# Design review: a minibinder for tRNA pseudouridine synthase A

The target was tRNA pseudouridine synthase A from Cytophagales.

Target sequence: MRYFLDIAYNGARYHGWQLQNNAHTLQAEVEDGLSKLFRQPMRITGSGRTDTGVHARQQLVHFDVDLELEQELEAWLYKINAVLPPDIWAKSLRPVKPEVHARYSALSRRYEYYICRHKDPFRQKQVYYFHRPLDVGKMNEAAALMLQWEDFECFSKIHTNVKHFRCQVWEARWVDTGDDLVFYVAANRFLRNMVRAIVGTLLQVGQGRMTVQEFQEVLESRDRSKAGRSAPADGLFLVEVKYPDDIYL

Starting binder: YMTKEEIKEVIKQAKKIPNLTLTGLFKLMYVFAKSIGFKYDDLFEGDEEEVDAFMDELKEIVKKN

Computed backbone of the complex, before any changes:
């Protein structure tokens, strides 16, 4: 039977989500924990890759096991949490239809990026400390251009075999919450490193190093070298992954 | 991973279904894998960029409904 596992994690001590040789990754840690629990090799598939140091409030994972967990889901969820380290929290376990795929059945993803305008020793690696003045109004004018744009090659990694760079972005805005300056962004898909490249480029706009018109020209250029340096992973959280309502059993 | 011929067949079958939903597409792919003797998850194995590309092509059919 196929199950969805909804997890949250602090990414600070991991080399990203995706399995790789000679690196401690989130996927490897979760697979190891599940393999110990079920006493067999366990393979998982995540809803998306998060870069080194990036956090998640919600990453969806699917796995298959030939056991009927659905009769005691809360007991199994407790056992899953017992085999995971403190920086990974399994929030829910639910059976799904066998054709459901954690990556490809997803409708959308939502990220938040946290900037703190002062030092915060209690949130190291969970916020990006940035004390210089920012014109948030200009940052929001520039971000709004992405709502009318579809080709995001300018924020894509170089040397990719991706067939196209089309993304539908329907939320892109900065909000000053008093404690933090937070960027909210939602799309049907994101390219690798895309949100950090967006934030890095919008920080150039906020500092007055790039005009709103120049940001539009970056979008039109389809050239990653015209965009700003990627913002640090520290402030980035994957916060939501949405699926069709009819995937659950 | 799917061959080019298998991708073309899934696209052909998907185009015959009016108002195909995303859930319907994954059901179609599940049934298709069974019909050719493949394990369903094998359709998504291999080079992620190639899998992403053909999945995007299939999803465009759903959007045009």
């Amino acid at each position: 039977m196929r199950y969805f596992l909804d997890i949250a994690y602090n990414g600070a001590r991991y080399h990203g989500w995706q399995l790789q040789n000679n690196a401690h990754t989130l996927q490897a840690e979760v697979e190891d924990g599940l393999s110990k629990l079920f006493r067999q090799p366990m393979r998982i598939t995540g809803s998306g890759r998060t870069d080194t140091g990036v956090h998640a409030r919600q990453q969806l994972v699917h796995f298959d096991v030939d056991l009927e967990l659905e009769q005691e889901l809360e007991a199994w969820l407790y056992k899953i949490n017992a085999v995971l380290p403190p920086d990974i929290w399994a929030k829910s376990l639910r059976p799904v239809k066998p054709e459901v795929h954690a990556r490809y059945s997803a409708l959308s993803r939502r990220y938040e990026y946290y900037i703190c305008r002062h030092k915060d020793p209690f949130r190291q690696k969970q916020v990006y400390y940035f004390h210089r003045p920012l014109d948030v109004g200009k940052m929001n004018e520039a971000a709004a251009l992405m709502l009318q744009w579809e080709d995001f090659e300018c924020f894509s990694k170089i040397h990719t075999n991706v067939k196209h760079f089309r993304c539908q972005v329907w939320e892109a805005r900065w909000v000053d919450t008093g404690d933090d300056l937070v960027f909210y962004v939602a799309a049907n898909r994101f390219l690798r490193n895309m949100v950090r490249a967006i934030v890095g480029t919008l920080l150039q706009v906020g500092q007055g190093r790039m005009t709103v018109q120049e940001f539009q020209e970056v979008l039109e250029s389809r050239d990653r070298s015209k965009a700003g340096r990627s913002a640090p992973a520290d402030g980035l959280f994957l916060v939501e992954v949405k699926y069709p309502d009819d995937i659950y059993l | 991973y799917m061959t080019k011929e298998e991708i073309k067949e899934v696209i052909k079958q998907a185009k015959k279904i009016p108002n195909l939903t995303l859930t319907g597409l994954f059901k179609l792919m599940y049934v298709f894998a069974k019909s050719i003797g493949f394990k369903y998850d094998d359709l998504f194995e291999g080079d992620e960029e190639e899998v992403d590309a053909f999945m995007d092509e299939l999803k465009e059919i759903v959007k045009k409904n």

Every structure and binding outcome here was computed, with no experimental measurement behind it.

## 1. Leu22Ile, Asp41Glu, Phe44Leu and Asp56Lys

Leu22Ile, Asp41Glu, Phe44Leu and Asp56Lys versus the starting binder, the first incumbent: a large advantage to the incumbent in predicted binding. The binder's Leu22 had rested against target Ser105, Leu107 and Pro244, and its Phe44 against target His101 and Tyr104. Its Asp41 and Asp56 had formed salt bridges with target Arg2 and Arg189, respectively. The variant could not be placed reliably. A lysine facing that second arginine was a plausible liability, but no replacement was isolated.

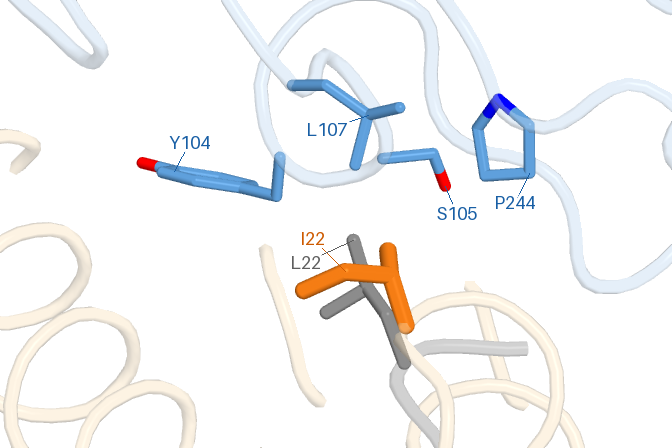
Leu22Ile near target Tyr104, Ser105, Leu107 and Pro244, with the old side chain gray, the new one orange and target residues blue. These views use one predicted model apiece and draw its polar contacts as dashes; the text counts only contacts that most of the models share.

## 2. Phe26Tyr, Tyr40Leu, Phe44Trp and Asp47Tyr

Phe26Tyr, Tyr40Leu, Phe44Trp and Asp47Tyr sent predicted binding steeply downward. Between them, the binder's original rings at 26, 40 and 44 had covered target Glu99, His101, Tyr104 and Ser105, while its Asp47 only grazed target Asn161. No trustworthy complex emerged. Enlarging two rings while removing another may have spoiled the fit to this loop.

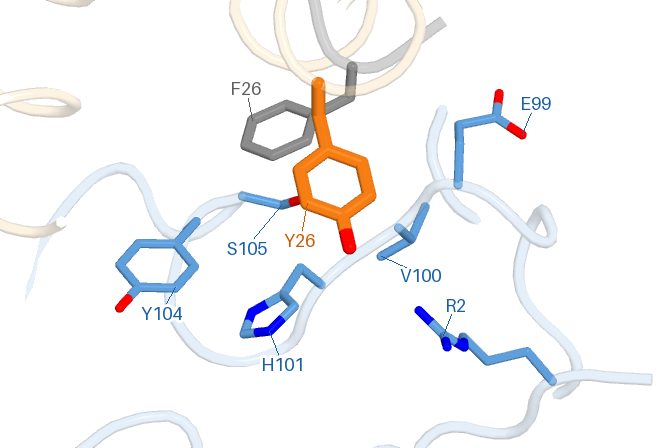
Phe26Tyr beside target Glu99, His101, Tyr104 and Ser105.

## 3. Phe26Leu, Tyr40Trp, Phe44Met and Glu57Gln

Where Phe26Leu, Tyr40Trp, Phe44Met and Glu57Gln were made, predicted affinity fell sharply. Binder Leu26 still reached target Glu99 but no longer Tyr104 or Ser105. Binder Trp40 lacked the old hydrogen bond to the target's Glu99 backbone, while Met44 kept its predecessor's partners and Gln57 had none. The binder's unchanged Glu49 and Asp52 also lost hydrogen bonds, suggesting a disturbance that spread to its fourth helix.

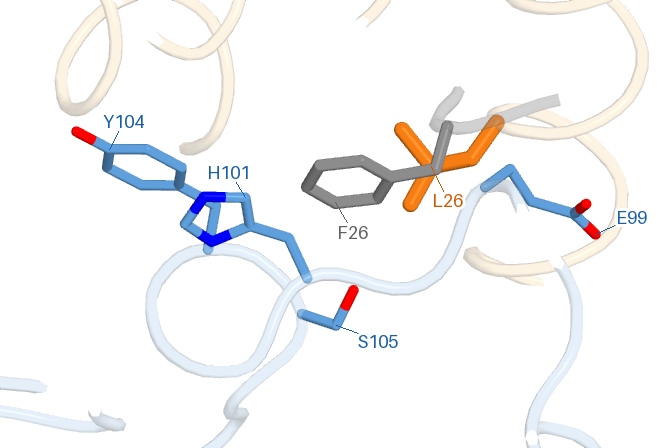
Phe26Leu with target Glu99, His101, Tyr104 and Ser105.

## 4. Phe26Met

Phe26Met versus the incumbent in predicted binding: advantage to the variant, which was carried forward. In the binder's second helix, methionine kept the packing against target Glu99 and Tyr104 and gave up Ser105. Binder Lys27 now met target Glu99, and binder Glu49 met target Val162. The gain belonged to this one replacement, perhaps because a flexible, unbranched hydrophobic chain followed the target loop better than a rigid ring.

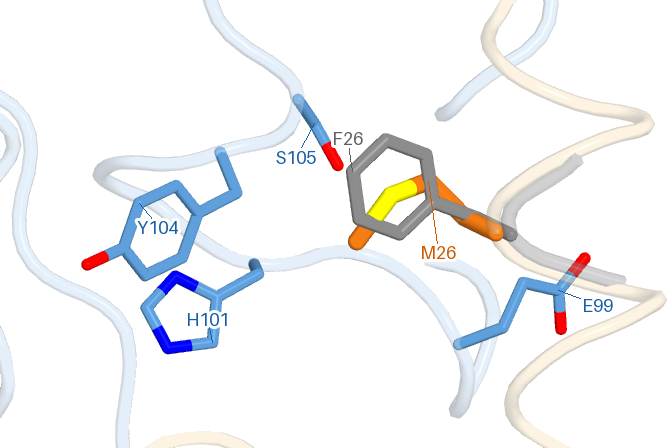
Phe26Met with target Glu99, His101, Tyr104 and Ser105.

## 5. Lys27Pro and Tyr40Phe

For Lys27Pro with Tyr40Phe, the direction of predicted binding was steeply downward. Both original residues had leaned on target Glu99, and the tyrosine had hydrogen-bonded to its backbone. The variant's position on the target was uncertain. Proline lacks the amide hydrogen a helix relies on, so distortion of the second helix was a likely cause, although this design could not separate the replacements.

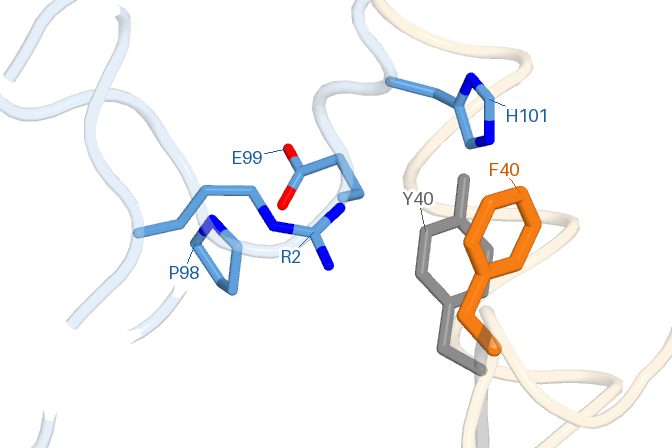
Tyr40Phe, with the variant laid onto the earlier design's pose, near target Arg2, Pro98, Glu99 and His101.

## 6. Glu45Tyr, Glu49Leu, Glu50Gln and Asp52Glu

With Glu45Tyr, Glu49Leu, Glu50Gln and Asp52Glu in place, modelled affinity dropped far below the incumbent's. Binder Glu49 had hydrogen-bonded to target Thr160 and the backbone of Asn161 and Val162; leucine merely lay against Thr160. Binder Asp52 had paired with target Arg103 and hydrogen-bonded to Tyr104, and glutamate did neither despite having the same charge. As binder positions 45 and 50 had no steady partners, these polar losses were the likelier explanation.

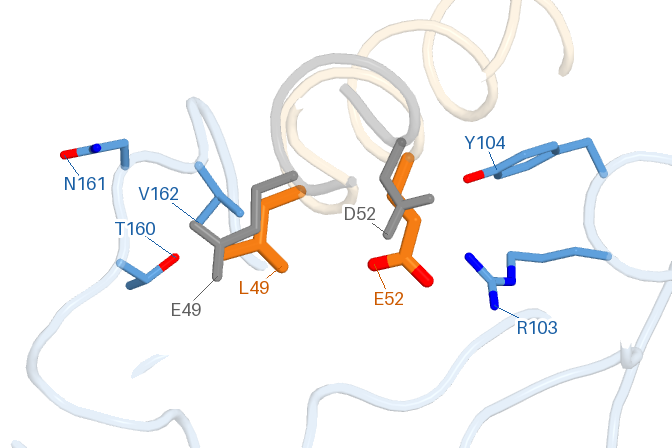
Glu49Leu and Asp52Glu among target Arg103, Tyr104, Thr160, Asn161 and Val162.

## 7. Thr23Ser and Glu49Asp

Thr23Ser and Glu49Asp versus the incumbent: the predicted advantage went to the variant, and both were kept. Binder Ser23 preserved the hydrogen bond to target Asp246 without threonine's packing. Binder Asp49 stayed against target Asn161 and Val162, trading its predecessor's hydrogen bonds for a salt bridge with target Arg192. The shorter acid may have sat better beside this basic patch, but the credit belonged to the pair.

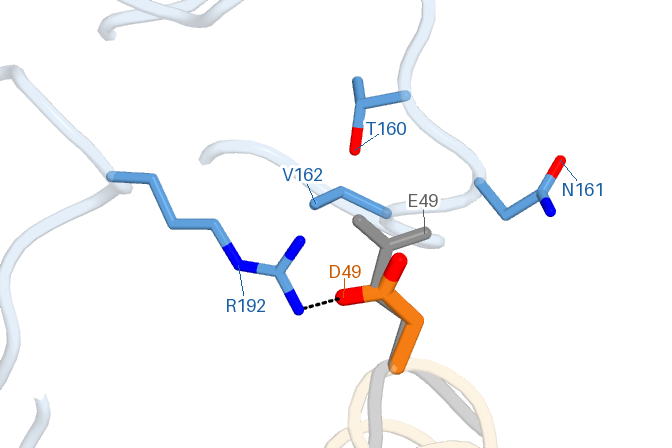
Glu49Asp near target Thr160, Asn161, Val162 and Arg192.

## 8. Tyr40Arg and Asp52Leu

Tyr40Arg and Asp52Leu took predicted binding far downward. No dependable arrangement of the two proteins was found. Leucine could not reproduce binder Asp52's salt bridge to target Arg103 or its hydrogen bond to Tyr104, and arginine removed the ring lying on target Glu99. Either loss could have mattered.

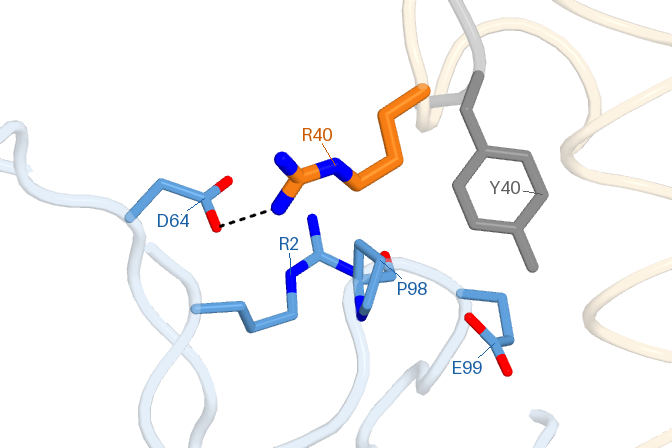
Tyr40Arg near target Arg2, Asp64, Pro98 and Glu99.

## 9. Asp42Glu

Where Asp42Glu was made, predicted affinity was essentially preserved, and the incumbent stayed. This position in the binder's third helix had no lasting contact with the target as either acid, so the extra length apparently had little to act on.

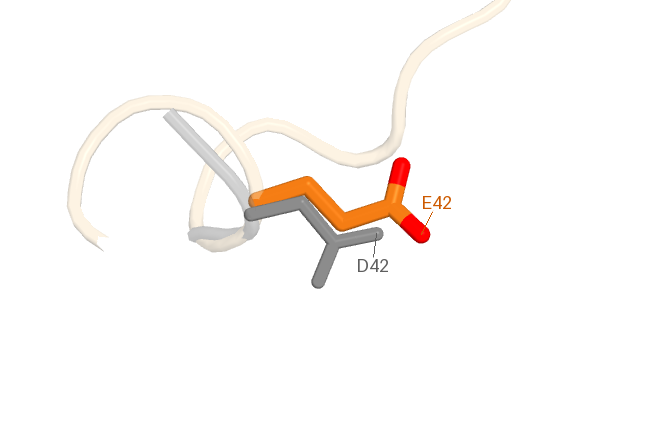
Asp42Glu, with no target residue close enough to draw.

## 10. Lys15Glu

Lys15Glu versus the incumbent in predicted binding: a tie, so it was not adopted. The charge reversal lay in the binder's first helix, where neither side chain engaged the target. A salt bridge between binder Glu50 and target Lys163 disappeared without evident cost, suggesting that it contributed little.

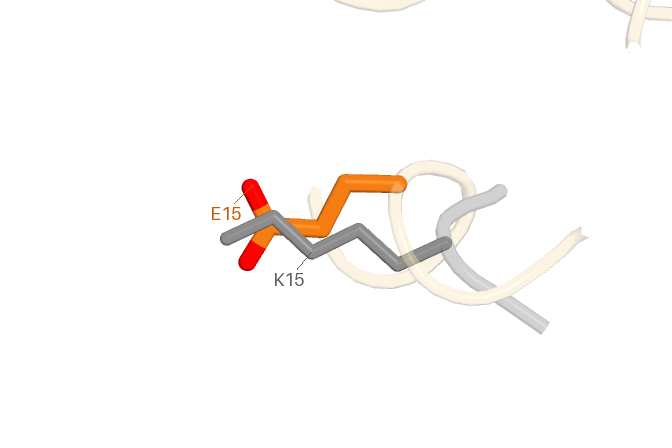
Lys15Glu, with no target residue in drawing range.

## 11. Glu50His and Asp52Pro

For Glu50His with Asp52Pro, computed binding pointed sharply downward. Binder His50 lost the salt bridge to target Lys163. Binder Pro52 only brushed target Tyr104, whereas aspartate had bonded to both it and Arg103. The binder's Glu48 also lost its salt bridge to that arginine. Removing an engaged acid and putting proline into the fourth helix probably mattered more than the histidine did.

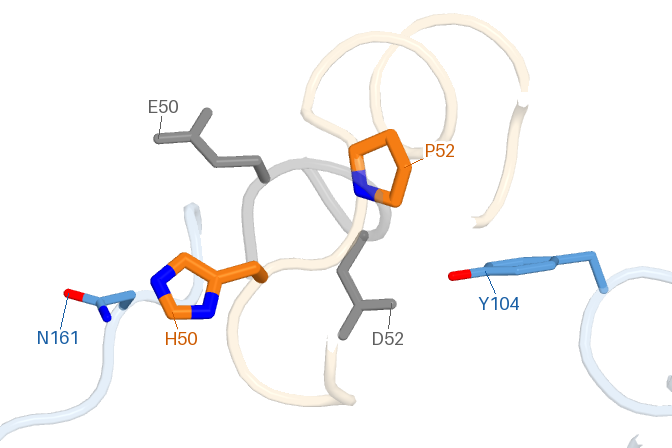
Asp52Pro and Glu50His, with the old binder laid onto the new pose, near target Tyr104 and Asn161.

## 12. Lys39Glu and Asp49Glu

Where Lys39Glu and Asp49Glu were made, predicted affinity slipped. Binder loop position 39 had no steady contact before or after. The restored Glu49 kept the salt bridge to target Arg192 but moved from target Asn161 and Val162 to Ile158, and binder Asp56 switched its hydrogen bond from target His164 to Asn188. The longer acid may have shifted the fourth helix unfavorably, though the charge reversal at 39 could also have contributed.

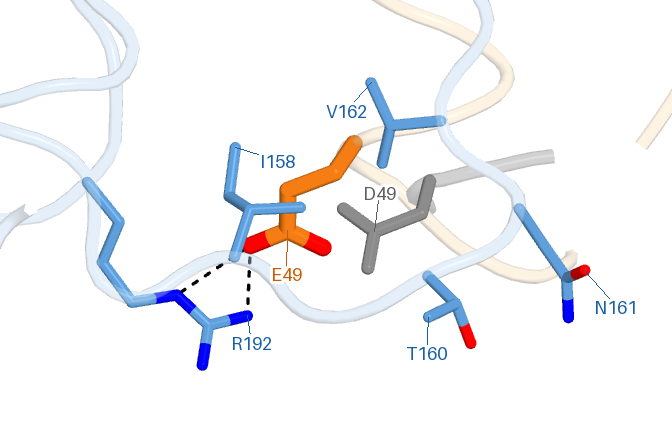
Asp49Glu with target Ile158, Thr160, Asn161, Val162 and Arg192.

## 13. Tyr40Phe

Tyr40Phe alone versus the incumbent: about even in predicted binding, and the incumbent stood. Phenylalanine still lay against target Glu99 but could not hydrogen-bond to its backbone, and binder Glu50 again parted from target Lys163. The hydroxyl therefore looked dispensable, which pointed toward Lys27Pro as the main problem in design 5.

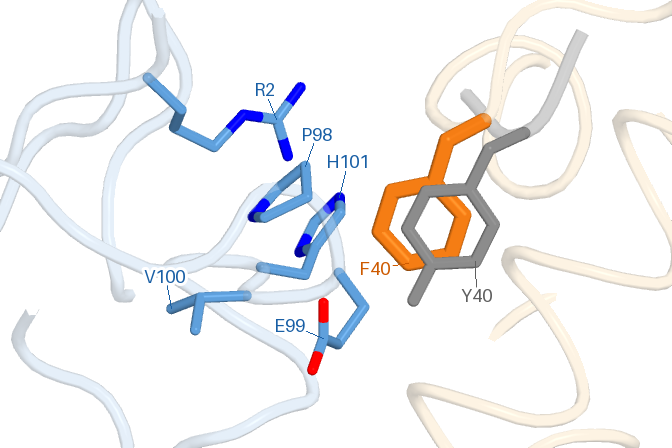
Tyr40Phe beside target Arg2, Pro98, Glu99, Val100 and His101.

## 14. Phe38Met, Tyr40Phe, Lys63Ala and Lys64Asn

Phe38Met, Tyr40Phe, Lys63Ala and Lys64Asn moved predicted binding upward, and all four entered the incumbent. Binder Phe40 again kept the packing on target Glu99 without the hydrogen bond. Binder positions 38, in a loop, and 63 and 64, at the end of the fourth helix, had no steady target partners in either design. The contacts did not explain the gain, and Tyr40Phe alone had only tied.

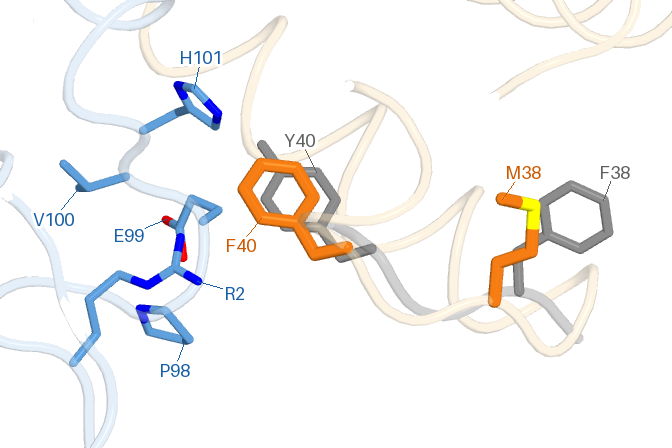
Tyr40Phe and Phe38Met with target Arg2, Pro98, Glu99, Val100 and His101.

## 15. Glu57Ala

With Glu57Ala, expected affinity held about level, and the replacement was not kept. Although this position lay in the binder's heavily engaged fourth helix, neither glutamate nor alanine made a persistent target contact there.

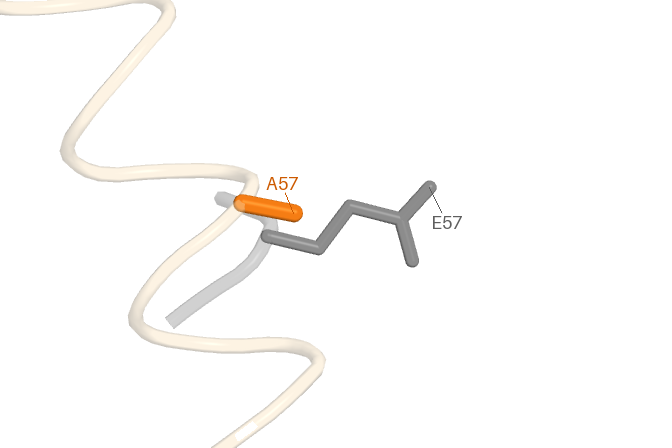
Glu57Ala, with no target residue near enough to show.

## 16. Phe40Leu, Asp41Leu, Glu48Lys and Glu60Arg

Phe40Leu, Asp41Leu, Glu48Lys and Glu60Arg versus the incumbent: a wide advantage to the incumbent in modelled binding. Binder Glu48 had formed salt bridges with target Arg49, Arg103 and Arg192, while binder Asp41 and Glu60 had paired with target Arg2 and Arg166, respectively. The variant had no credible docked position. Removing one acid and turning two into bases probably set the binder against these arginines, and losing the ring on target Glu99 may have added to the cost.

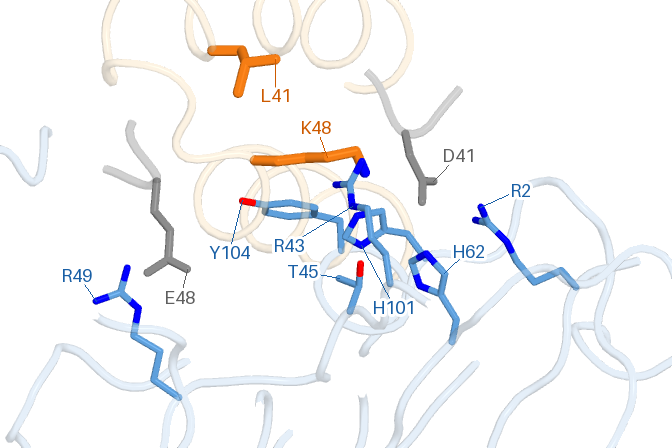
Glu48Lys and Asp41Leu, with the variant laid onto the earlier design's pose, near target Arg2, Arg49, His62 and Tyr104.

## 17. Asp41Asn, Phe44Leu, Asp47Phe and Lys59Pro

For Asp41Asn, Phe44Leu, Asp47Phe and Lys59Pro, the predicted direction was strongly downward. Binder Asn41 held target Arg2 by a hydrogen bond in place of a salt bridge and let go of His62. Binder Leu44 still met target His101 and Tyr104, while Phe47 found no partner. Binder Pro59 lost lysine's hydrogen bond to the target's Tyr104 backbone, and binder Glu48 lost its salt bridges to target Arg49 and Arg192. Weaker charge pairing and a strained fourth helix were both plausible causes.

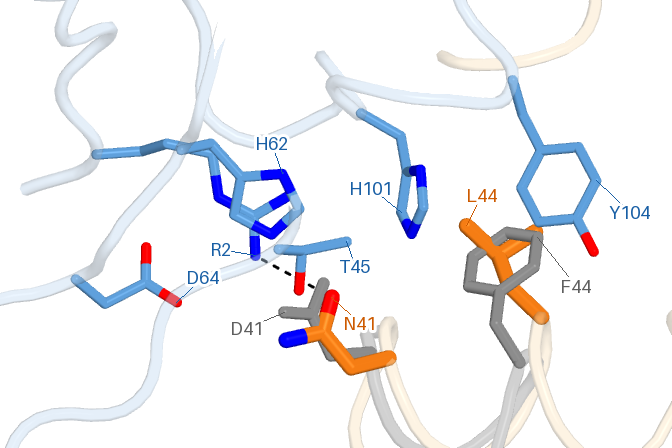
Asp41Asn and Phe44Leu among target Arg2, His62, Asp64, His101 and Tyr104.

## 18. Ile36Val

Where Ile36Val was made, predicted affinity was about unchanged, and the incumbent remained. Neither side chain at this position in the binder's second helix steadily touched the target, and the slightly smaller one appeared to be tolerated.

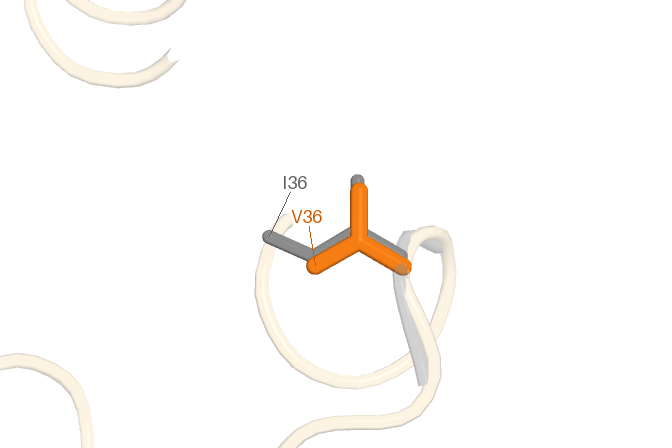
Ile36Val, with no target residue close enough to appear.

## The best design

Design 14 was the best overall, with a confidently modelled interface and predicted binding far better than the starting binder's. It carried Thr23Ser, Phe26Met, Phe38Met, Tyr40Phe, Glu49Asp, Lys63Ala and Lys64Asn.

Final binder: YMTKEEIKEVIKQAKKIPNLTLSGLMKLMYVFAKSIGMKFDDLFEGDEDEVDAFMDELKEIVANN

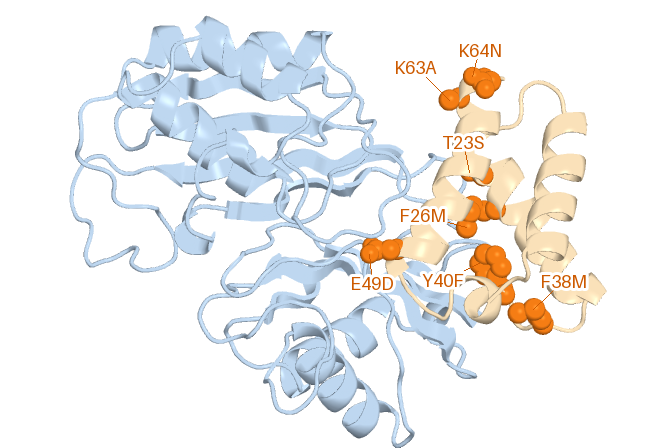
The whole final complex, with the target pale blue, the binder pale orange and side chains that differ from the start as orange spheres.

## What this target wants from a binder

The predictions favored hydrophobic cover over the target's Pro98 to Leu107 stretch. Binder Met26, Phe44, Val51 and Met55 gathered around target Tyr104, binder Tyr30 and Phe40 lay on target Glu99, and binder Leu22 met target Ser105 and Leu107. Methionine was preferred to phenylalanine at binder position 26, and either phenylalanine or tyrosine served at 40. Binder Ser23 and Lys59 added hydrogen bonds to target Asp246 and the Tyr104 backbone, respectively.

Around that patch, the predictions favored binder acids facing target arginines: Asp41 toward Arg2, Glu48 toward Arg49, Arg103 and Arg192, Asp49 toward Arg192, Asp52 toward Arg103, Asp56 toward Arg189, and Glu60 toward Arg166. Aspartate looked preferable to glutamate at 49 and 52, although these positions only ever changed alongside others.

The predictions went against designs that neutralized or reversed those acids, put proline into the second or fourth helix, or exchanged several interface rings at once. Single replacements away from the interface left predicted binding about where it was.